# Substitutions in a nanobody designed against PhoE

The target was the broad specificity phosphatase PhoE from Aquamicrobium.

Target sequence: MEQKSLSQAQRLATQIPDADRVWHGPELMVLETANALGLKGEPVAALADQNFGLWAGRRLAELDPAELAAWMSDPDVAPHGGETLNDLRRRIAAFLKENLGLSGHTLAITHPAVIRAAVCEVLGAPSQAFRAVDVQPLSLTHFTSDGRRWALRMVSR

Starting nanobody, numbered sequentially along the chain: ELQLVESGGGLVQAGGSLTVSCAASGFIDDDYYIGWSRQAPGKERELVAAINSKGSTYYADTVKGRFTISRDNAKNTLYLQMNSLKPEDTAMYYCAKYDFRSGDFSEYWGQGTQVTVSG

In silico complex, binder last:
């Protein structure tokens, strides 16, 4: 897991497009990211990180290898008692559907798992593709809505 | 930068044995979950064996009793001993390191080594 540095956040802050609203996940880490970017936003529960249940905060060596393998191989299992991969996708699909008609520009500060789920939902990709979406720390991912469908927008760097 | 390099694949007759190796270079912390996955043409990738930093192991039911995973920490090398090989074991075998901590999911993969079981 990469630690964000203050200098990386400050450089990103100069590149963030103006937004009509700023939303962030409810966790302290994403609030701290918003603050480091100089942004005031509203917490949105749907932007929360994947719920890892009893695995949260544990070392890999403390987890049962067979449970980890099941987690990796089946998007409908949650050995930790939290969200399965497909539970996460359903939560994010509902969030996207709820906001299809929203006008203006929204900046959402969230977690790589949420972004991966959103990309998979927008593309109609199976959950196995979740691992094919590489989300860099402090990266920007763009989606557009025409009121009926979301699209993933590829932008110049 | 972590690099994983598989070797030891090849052609083997059914019922035979083969050992594949994965040499890791770069940083690996002391809390890991690493293993072997395989992918046959037209099939989804399957985790067949894994080992954590305490030495606890996992084996898929399709290989249990036939495959053995081990790690030589001094050589930073992961092994998969494959016995009683069957034609359905034919696949590209990948060494991979997995990280599920702190709500982030990441995988680090090698390039793979081909194992072909004839017969």
């Amino acid at each position: 897991m990469e630690q964000k540095s203050l200098s990386q956040a400050q450089r990103l802050a100069t590149q963030i497009p103006d937004a009509d609203r700023v939303w962030h996940g409810p966790e302290l880490m994403v609030l701290e990211t918003a603050n480091a970017l100089g942004l005031k936003g509203e917490p949105v529960a749907a932007l929360a990180d994947q719920n890892f249940g009893l695995w949260a905060g544990r070392r890999l060596a403390e987890l049962d290898p067979a449970e980890l393998a099941a987690w990796m191989s089946d998007p409908d299992v949650a050995p930790h008692g939290g969200e399965t991969l497909n539970d996460l996708r359903r939560r994010i699909a509902a969030f996207l559907k709820e906001n299809l008609g929203l006008s203006g520009h929204t900046l959402a500060i969230t977690h790589p798992a949420v972004i991966r789920a959103a990309v998979c939902e927008v593309l109609g990709a199976p959950s196995q593709a979740f691992r094919a979406v590489d989300v860099q720390p402090l990266s920007l991912t763009h989606f557009t809505s025409d009121g009926r469908r979301w699209a993933l927008r590829m932008v110049s760097r | 930068e972590l690099q994983l390099v598989e070797s030891g694949g090849g052609l083997v007759q059914a019922g035979g044995s083969l050992t594949v190796s994965c040499a890791a270079s770069g940083f690996i912390d002391d809390d890991y979950y690493i293993g072997w996955s395989r992918q046959a043409p037209g099939k989804e990738r399957e985790l067949v064996a894994a080992i954590n930093s305490k030495g606890s192991t996992y084996y898929a039911d399709t290989v249990k009793g036939r495959f053995t995973i081990s790690r030589d920490n001094a050589k930073n090398t992961l092994y998969l001993q494959m016995n009683s090989l069957k034609p359905e074991d034919t696949a590209m075998y990948y060494c991979a390191k997995y990280d599920f901590r702190s709500g982030d999911f990441s995988e680090y993969w090698g390039q793979g080594t081909q194992v072909t079981v004839s017969g």

Every structure, gain, loss and neutral result described here was computed rather than measured.

## Mutant 1: D31→W, D99→A, D104→L, E107→Q

In the starting nanobody, the initial template, D31 hydrogen-bonded to the backbone of target L60 and A61, and D99 grazed target L60. Binder D104 and E107 formed salt bridges with target R116 and R131, respectively. Replacing all four greatly reduced predicted binding. No reliable pose emerged, possibly because so much negative charge had been removed opposite an arginine-rich surface.

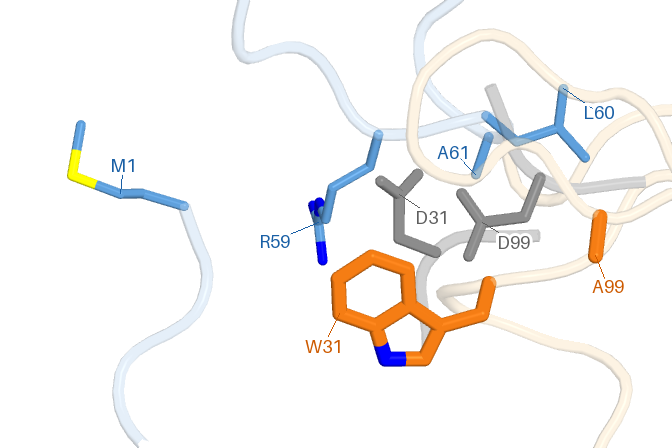
D31→W and D99→A, with old side chains in gray, new ones in orange, and target R59, L60 and A61 in blue. The close-ups each come from a single predicted structure, whose polar contacts are dashed; the text counts only contacts that most of the models share.

## Mutant 2: Y33→T, F100→R, R101→D, E107→P

Binder Y33 lay against target P65, L68 and M72, and F100 against target L60, L68 and W71. R101 skimmed target L60, while E107 paired with target R131. The calculation disfavored this mutant and left its placement uncertain. Taking two aromatic rings off a hydrophobic patch at once may have been responsible.

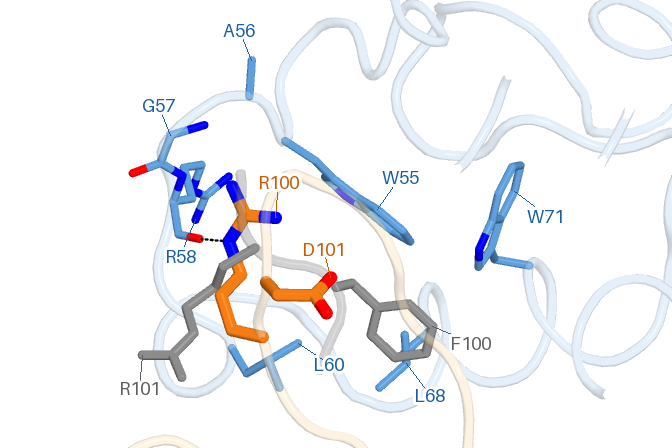
F100→R and R101→D near target W55, R58, L60, L68 and W71.

## Mutant 3: K54→N, Y58→S

Both substitutions fell in CDR2, where K54 touched target A61 and Y58 covered target P65, A66 and A69. The pair was far inferior by the score. There was no dependable structure to inspect, but serine was probably too small to cover that helical surface as tyrosine had.

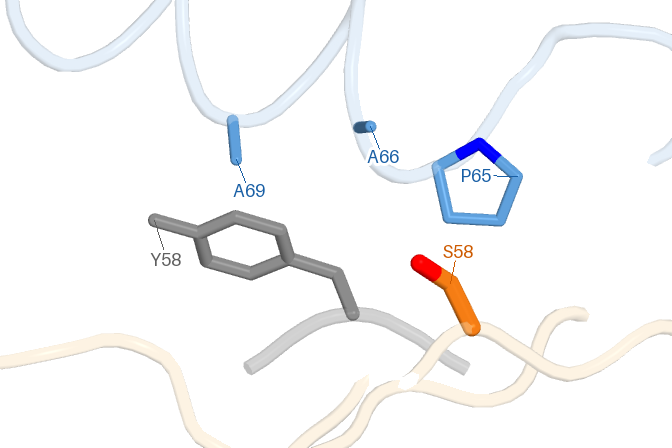
Y58→S opposite target P65, A66 and A69.

## Mutant 4: D31→T, Y33→F, S56→D, Y98→R

Binder D31 bonded to the target backbone at L60 and A61, as Y33 did at P65. S56 also touched target P65, and Y98 met target M72. These substitutions were predicted to impair binding, and no trustworthy pose resulted. Losing the aspartate's carboxylate and the Y33 hydroxyl could have cost backbone hydrogen bonds, though neither loss was tested alone.

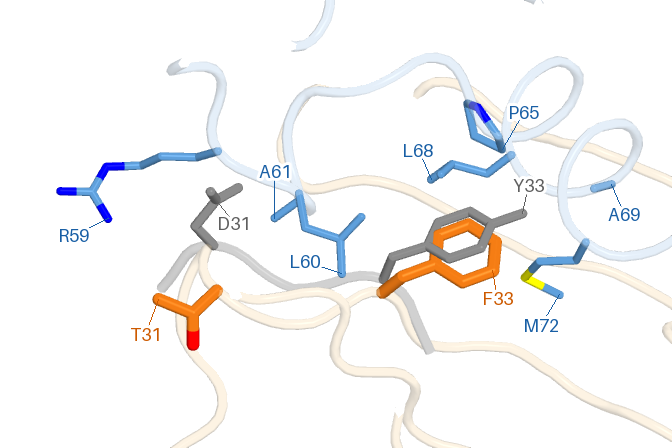
Y33→F and D31→T beside target R59, L60, A61, P65 and L68.

## Mutant 5: D31→W, Y33→K, N52→L, G103→N

In CDR1, D31 rested on target R59 and L60, and Y33 on target P65, L68 and M72. N52 sat loosely near target A61 and L63, and G103 near target D49 and F52. Predicted binding was sharply reduced. The complex could not be modelled with confidence; a bulky indole at a hydrogen-bonding site and a lysine facing hydrophobic residues were both plausible causes.

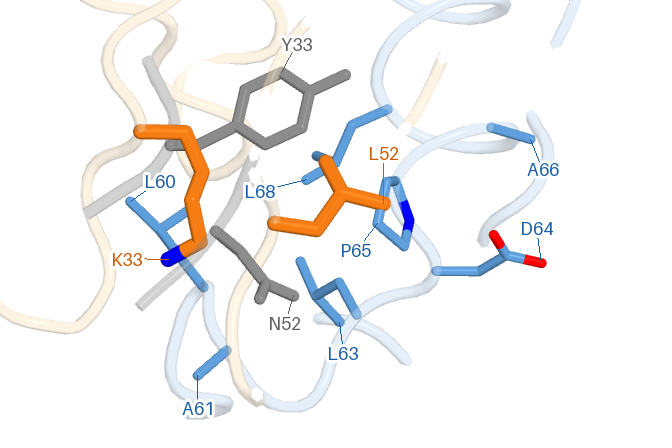
Y33→K and N52→L, with the mutant laid onto the template's pose, near target L60, L63, P65 and L68.

## Mutant 6: D31→V, S53→F, Y58→T, R101→I

Binder D31 held the backbone of target L60 and A61, and Y58 spanned target P65, A66 and A69. S53 and R101 only brushed target A61 and L60, respectively. The calculation strongly disfavored the combination and found no convincing pose. Valine's side chain cannot hydrogen-bond and threonine covers little surface, so CDR1 and CDR2 may both have lost their footing.

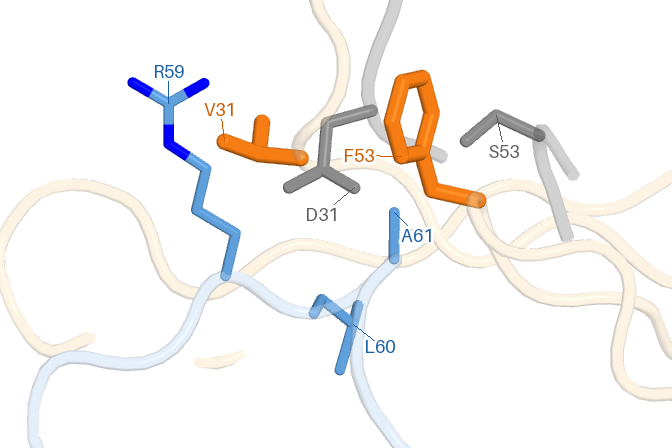
D31→V and S53→F next to target R59, L60 and A61.

## Mutant 7: N52→S, F105→Y

Binder N52 lightly touched target L60, A61, L63 and P65. F105, in CDR3, leaned on target R131 and bonded through its backbone to target R116. This conservative pair was predicted to impair binding severely. The pose was unresolved, and the template's contacts did not explain so large an effect.

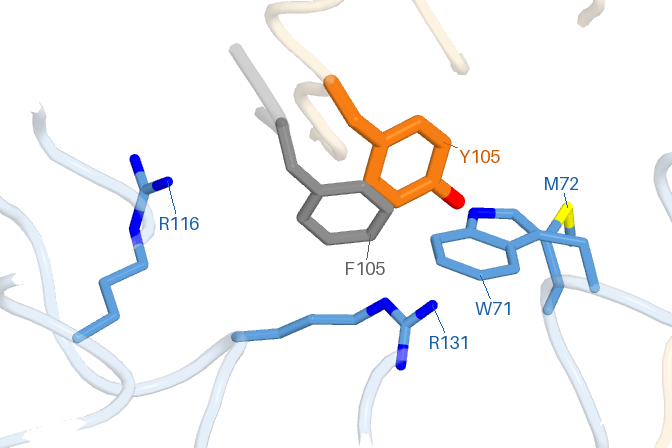
F105→Y among target W71, M72, R116 and R131.

## Mutant 8: F100→R, S102→G, G103→N, E107→P

Within CDR3, F100 contacted target L60, L68 and W71, S102 and G103 grazed target D49, and E107 bridged to target R131. Predicted binding was essentially unchanged, so the template was retained.

In a shifted pose, R100 bonded to the backbone of target W55 and R58. N103 met target F52 and A56 and bonded to the G57 backbone, P107 touched target M72, and G102 made no lasting contact. These gains perhaps offset the lost salt bridges of binder E107 and D104.

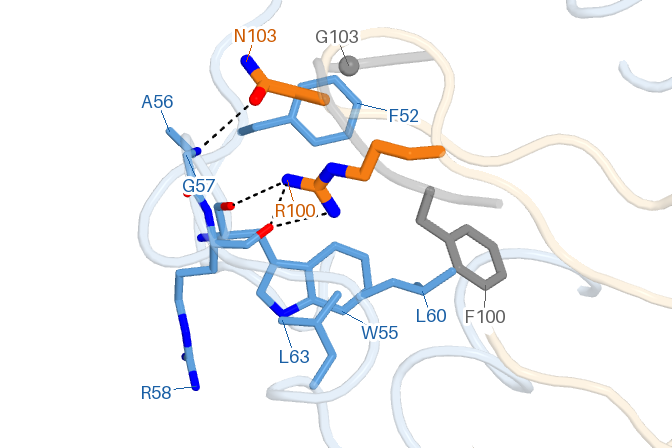
F100→R and G103→N, with the old binder laid onto the new pose, near target F52, W55, G57 and R58.

## Mutant 9: Y33→T, I34→M, K54→R, G103→N

Binder Y33 covered target P65, L68 and M72, K54 touched target A61, G103 skimmed target D49 and F52, and I34 had no steady partner. The mutant was about level by the score and was not carried forward.

T33 settled against target L60 and L68, suggesting that the ring was dispensable. R54 gained a salt bridge to target E62, N103 reached target F52, and M34 stayed out of contact. Losing the backbone bond from F105 to target R116 may have helped cancel those additions.

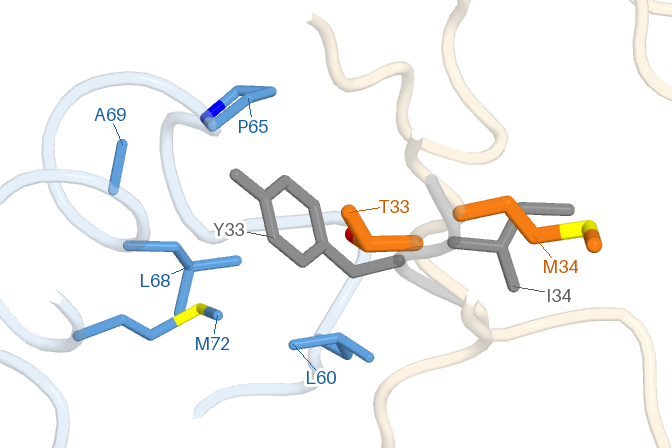
Y33→T and I34→M with target L60, P65, L68 and M72.

## Mutant 10: D31→V, Y98→V, F100→W, S102→Y

Binder D31 bonded to target L60 and A61, Y98 touched target M72, F100 met target L60, L68 and W71, and S102 brushed target D49. The substitutions reduced predicted binding substantially, leaving no credible pose. Removal of the D31 carboxylate was again a suspect, as was the redistribution of bulk in CDR3.

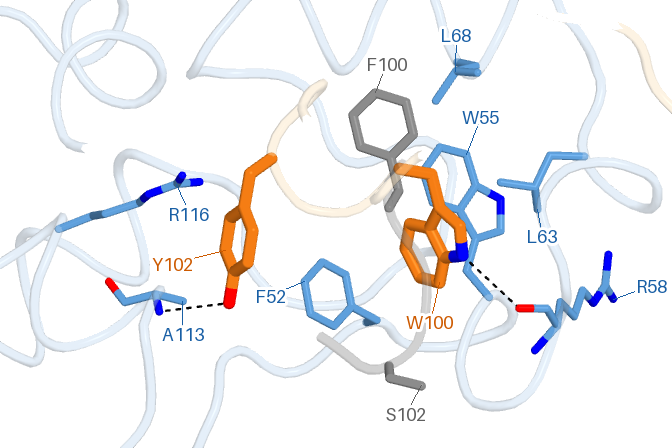
F100→W and S102→Y near target F52, W55, L68 and R116.

## Mutant 11: Y33→T, Y58→S, S102→G, E107→D

Binder Y33 and Y58 shared the target helix around P65, S102 grazed target D49, and E107 paired with target R131. Shortening all four was heavily disfavored by the calculation. No firm pose was found. Because Y33→T and S102→G had appeared in neutral mutants, Y58→S seemed a likelier cause, although E107→D could have contributed.

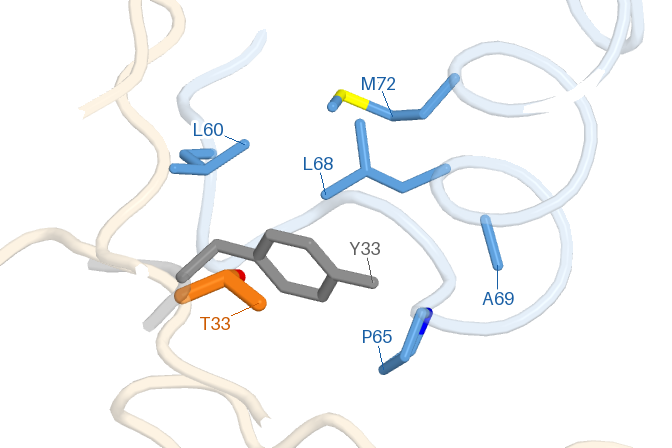
Y33→T facing target L60, P65, L68, A69 and M72.

## Mutant 12: Y33→T, K54→N, R101→D, E107→K

Binder Y33 lay across target P65, L68 and M72, K54 touched target A61, R101 skimmed target L60, and E107 bridged to target R131. Predicted binding improved, and this mutant became the template.

The pose shifted, and D101 took over from binder D104 in the salt bridge to target R116. T33 touched target P65 and L68, N54 bonded to the target backbone at A61, and N52 did so at A61 and L63. K107 had no steady partner. The charge reversal at 101 and the CDR2 hydrogen bonds were plausible contributors, but neither was isolated.

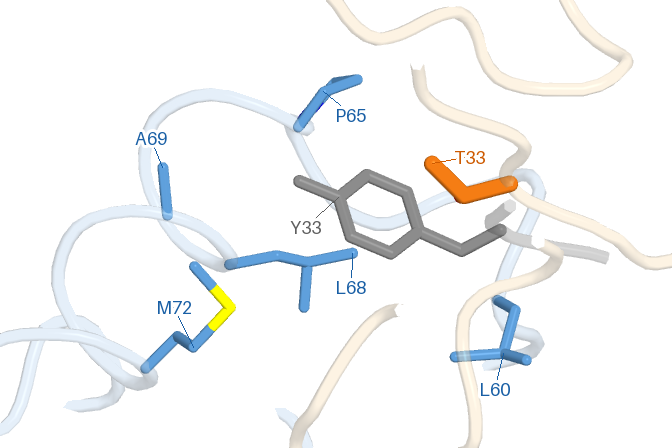
Y33→T alongside target L60, P65, L68, A69 and M72.

## Mutant 13: S53→W, F100→L, D101→H, G103→I

In the new template, F100 contacted target F52, W55 and L60, and D101 paired with target R116. S53 lay loosely by target A61, and G103 by target M72 and R131. By the score, this mutant was markedly inferior. It could not be placed reliably, perhaps because histidine could not sustain the salt bridge or the larger residues crowded the interface.

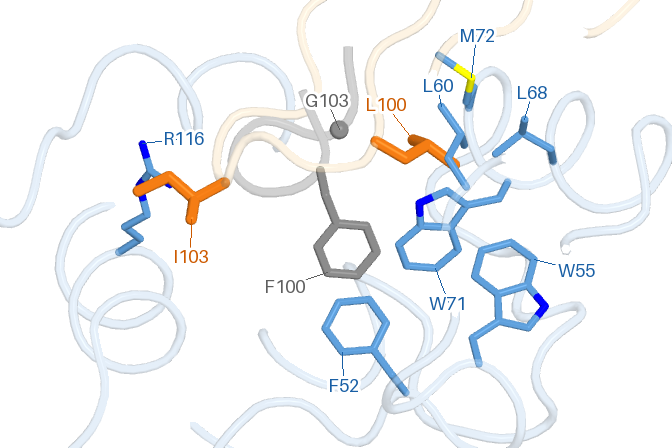
F100→L and G103→I near target F52, W55, L60, W71 and M72.

## Mutant 14: S56→K, G103→N

Binder S56 rested on target P65, while G103 only brushed target M72 and R131. The calculation favored the pair, and both substitutions entered the template.

K56 kept the contact with target P65 and added a salt bridge to target D64. N103 lay against target W71 and M72 and bonded to the W71 backbone, while Y98 regained target M72. Both longer side chains apparently reached partners unavailable to serine and glycine, though their shares of the gain were unknown.

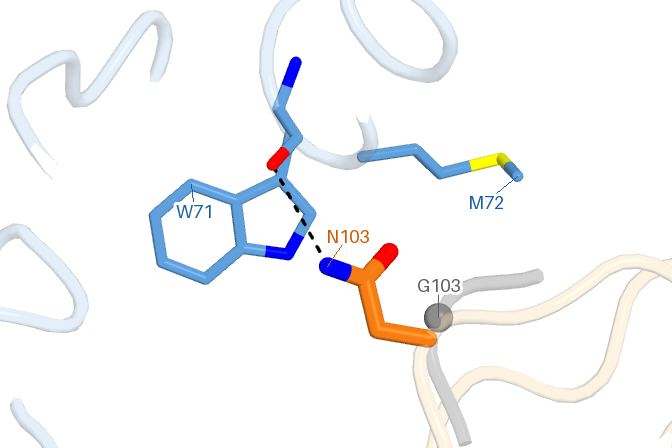
G103→N beside target W71 and M72.

## Mutant 15: Y58→S, F100→R

Binder Y58 covered target P65, A66 and A69, and F100 met target F52, W55 and L60. Exchanging both rings greatly reduced predicted binding.

The binder shifted, with S58 retaining only target P65. R100 touched target L60 and bonded to the R58 backbone, but N103 lost its bond to target W71 and its contact with M72. Thinner packing in two loops was the likely reason, consistent with the earlier losses involving Y58.

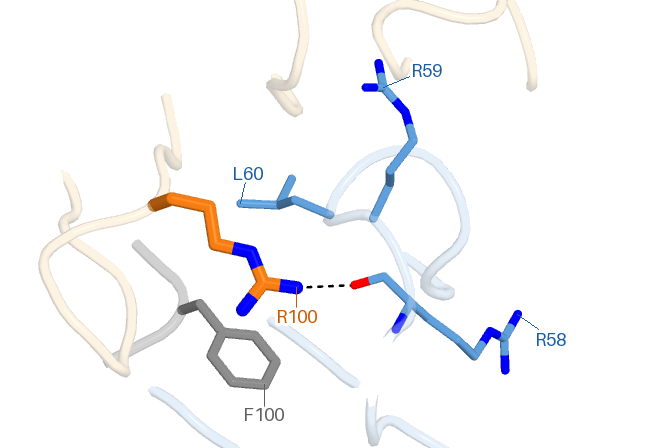
F100→R, with the old binder laid onto the new pose, beside target R58, R59 and L60.

## Mutant 16: N54→R, K56→S, Y98→F, F100→R

Binder N54 bonded to target A61, and K56 paired with target D64. Y98 contacted target L60, L68 and M72, and F100 target F52, W55 and L60. Together, the substitutions were predicted to impair binding.

F98 preserved the tyrosine's contacts, and R100 again bonded to the backbone of target R58. However, R54 lacked the hydrogen bond, S56 lacked the salt bridge, and N103 no longer bonded to target W71. Those polar losses probably added up.

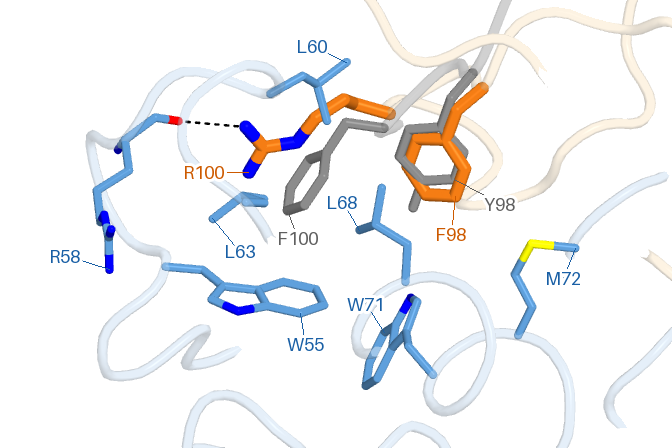
Y98→F and F100→R among target W55, R58, L60, L68 and M72.

## Mutant 17: T33→P, N52→S, K56→D, N103→Y

Binder T33 touched target L68, and K56 bridged to target D64. N52 bonded to the target backbone at A61 and L63, and N103 at W71. The result was far inferior by the score, with no dependable pose. D56 may have repelled target D64, while replacing both asparagines put their hydrogen bonds at risk.

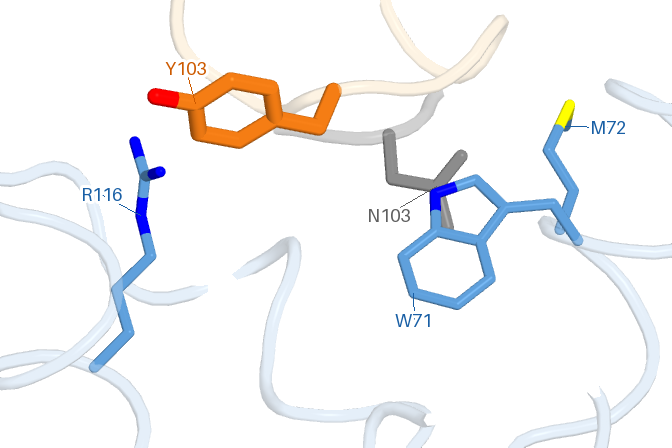
N103→Y, with the mutant laid onto the template's pose, near target W71, M72 and R116.

## Mutant 18: Y32→W, I34→M, F100→R, S102→G

Binder Y32 grazed target L60 and A61, I34 had no steady partner, F100 contacted target F52, W55 and L60, and S102 skimmed target R116 and R131. This mutant was superior by the score and became the template.

W32 only brushed target L60, and M34 and G102 made no lasting contacts. R100 touched target L60 and bonded to the R58 backbone. As the pose shifted, D31 gained a salt bridge to target R59 and N103 a hydrogen bond to target D49, while Y58 left target P65 and A69. Since F100→R had also appeared in neutral and disfavored mutants, its effect probably depended on context; glycine at 102 may have helped the loop adjust.

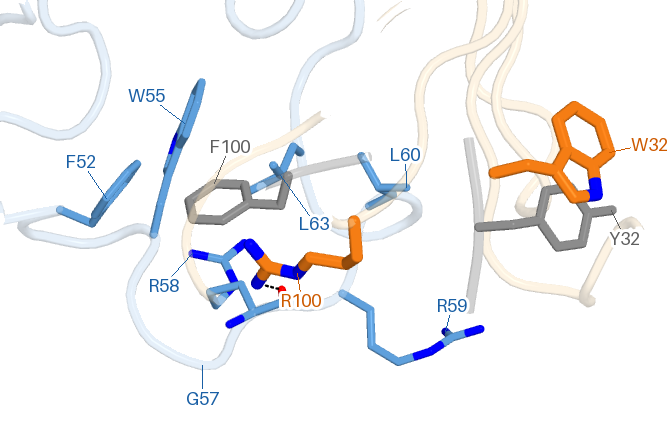
F100→R and Y32→W near target F52, W55, R58, R59 and L60.

## The resulting nanobody

Mutant 18 was the best overall, with predicted binding greatly improved over the start. It carried Y32→W, Y33→T, I34→M, K54→N, S56→K, F100→R, R101→D, S102→G, G103→N and E107→K.

Final sequence: ELQLVESGGGLVQAGGSLTVSCAASGFIDDDWTMGWSRQAPGKERELVAAINSNGKTYYADTVKGRFTISRDNAKNTLYLQMNSLKPEDTAMYYCAKYDRDGNDFSKYWGQGTQVTVSG

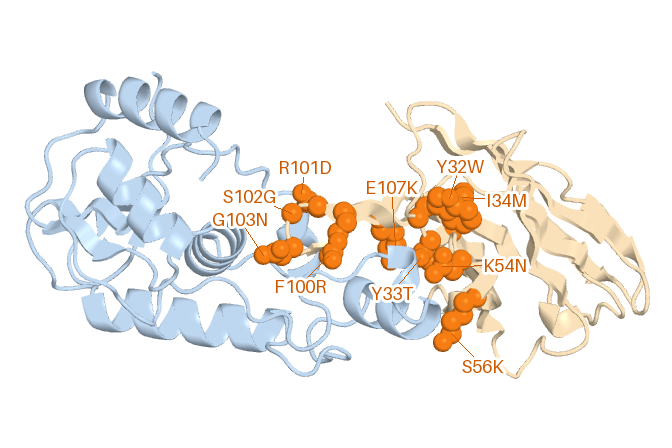
The whole final complex, with the target in pale blue, the binder in pale orange and side chains that differ from the start as orange spheres.

## What the predictions favored against PhoE

The predictions favored short polar side chains facing the target backbone at L60, A61 and L63: aspartate at binder position 31 and asparagines at 52 and 54. The target helix from P65 to M72 suited largely nonpolar packing, supplied by binder T33, L47, Y58, Y98 and F105, with F105 also reaching target W55, L60 and L63. In CDR3, acidic D101 and D104 complemented target R116 and R131, while R100 and N103 added hydrogen bonds. Lysine suited binder position 56, although its salt bridge to target D64 was absent from the final model.

Every mutant that replaced binder D31, N52 or Y58, or put aspartate at 56, was disfavored, as was the one that altered F105. Those substitutions always came with others, so their individual costs remained inferences, but they were the ones the predictions gave most reason to avoid.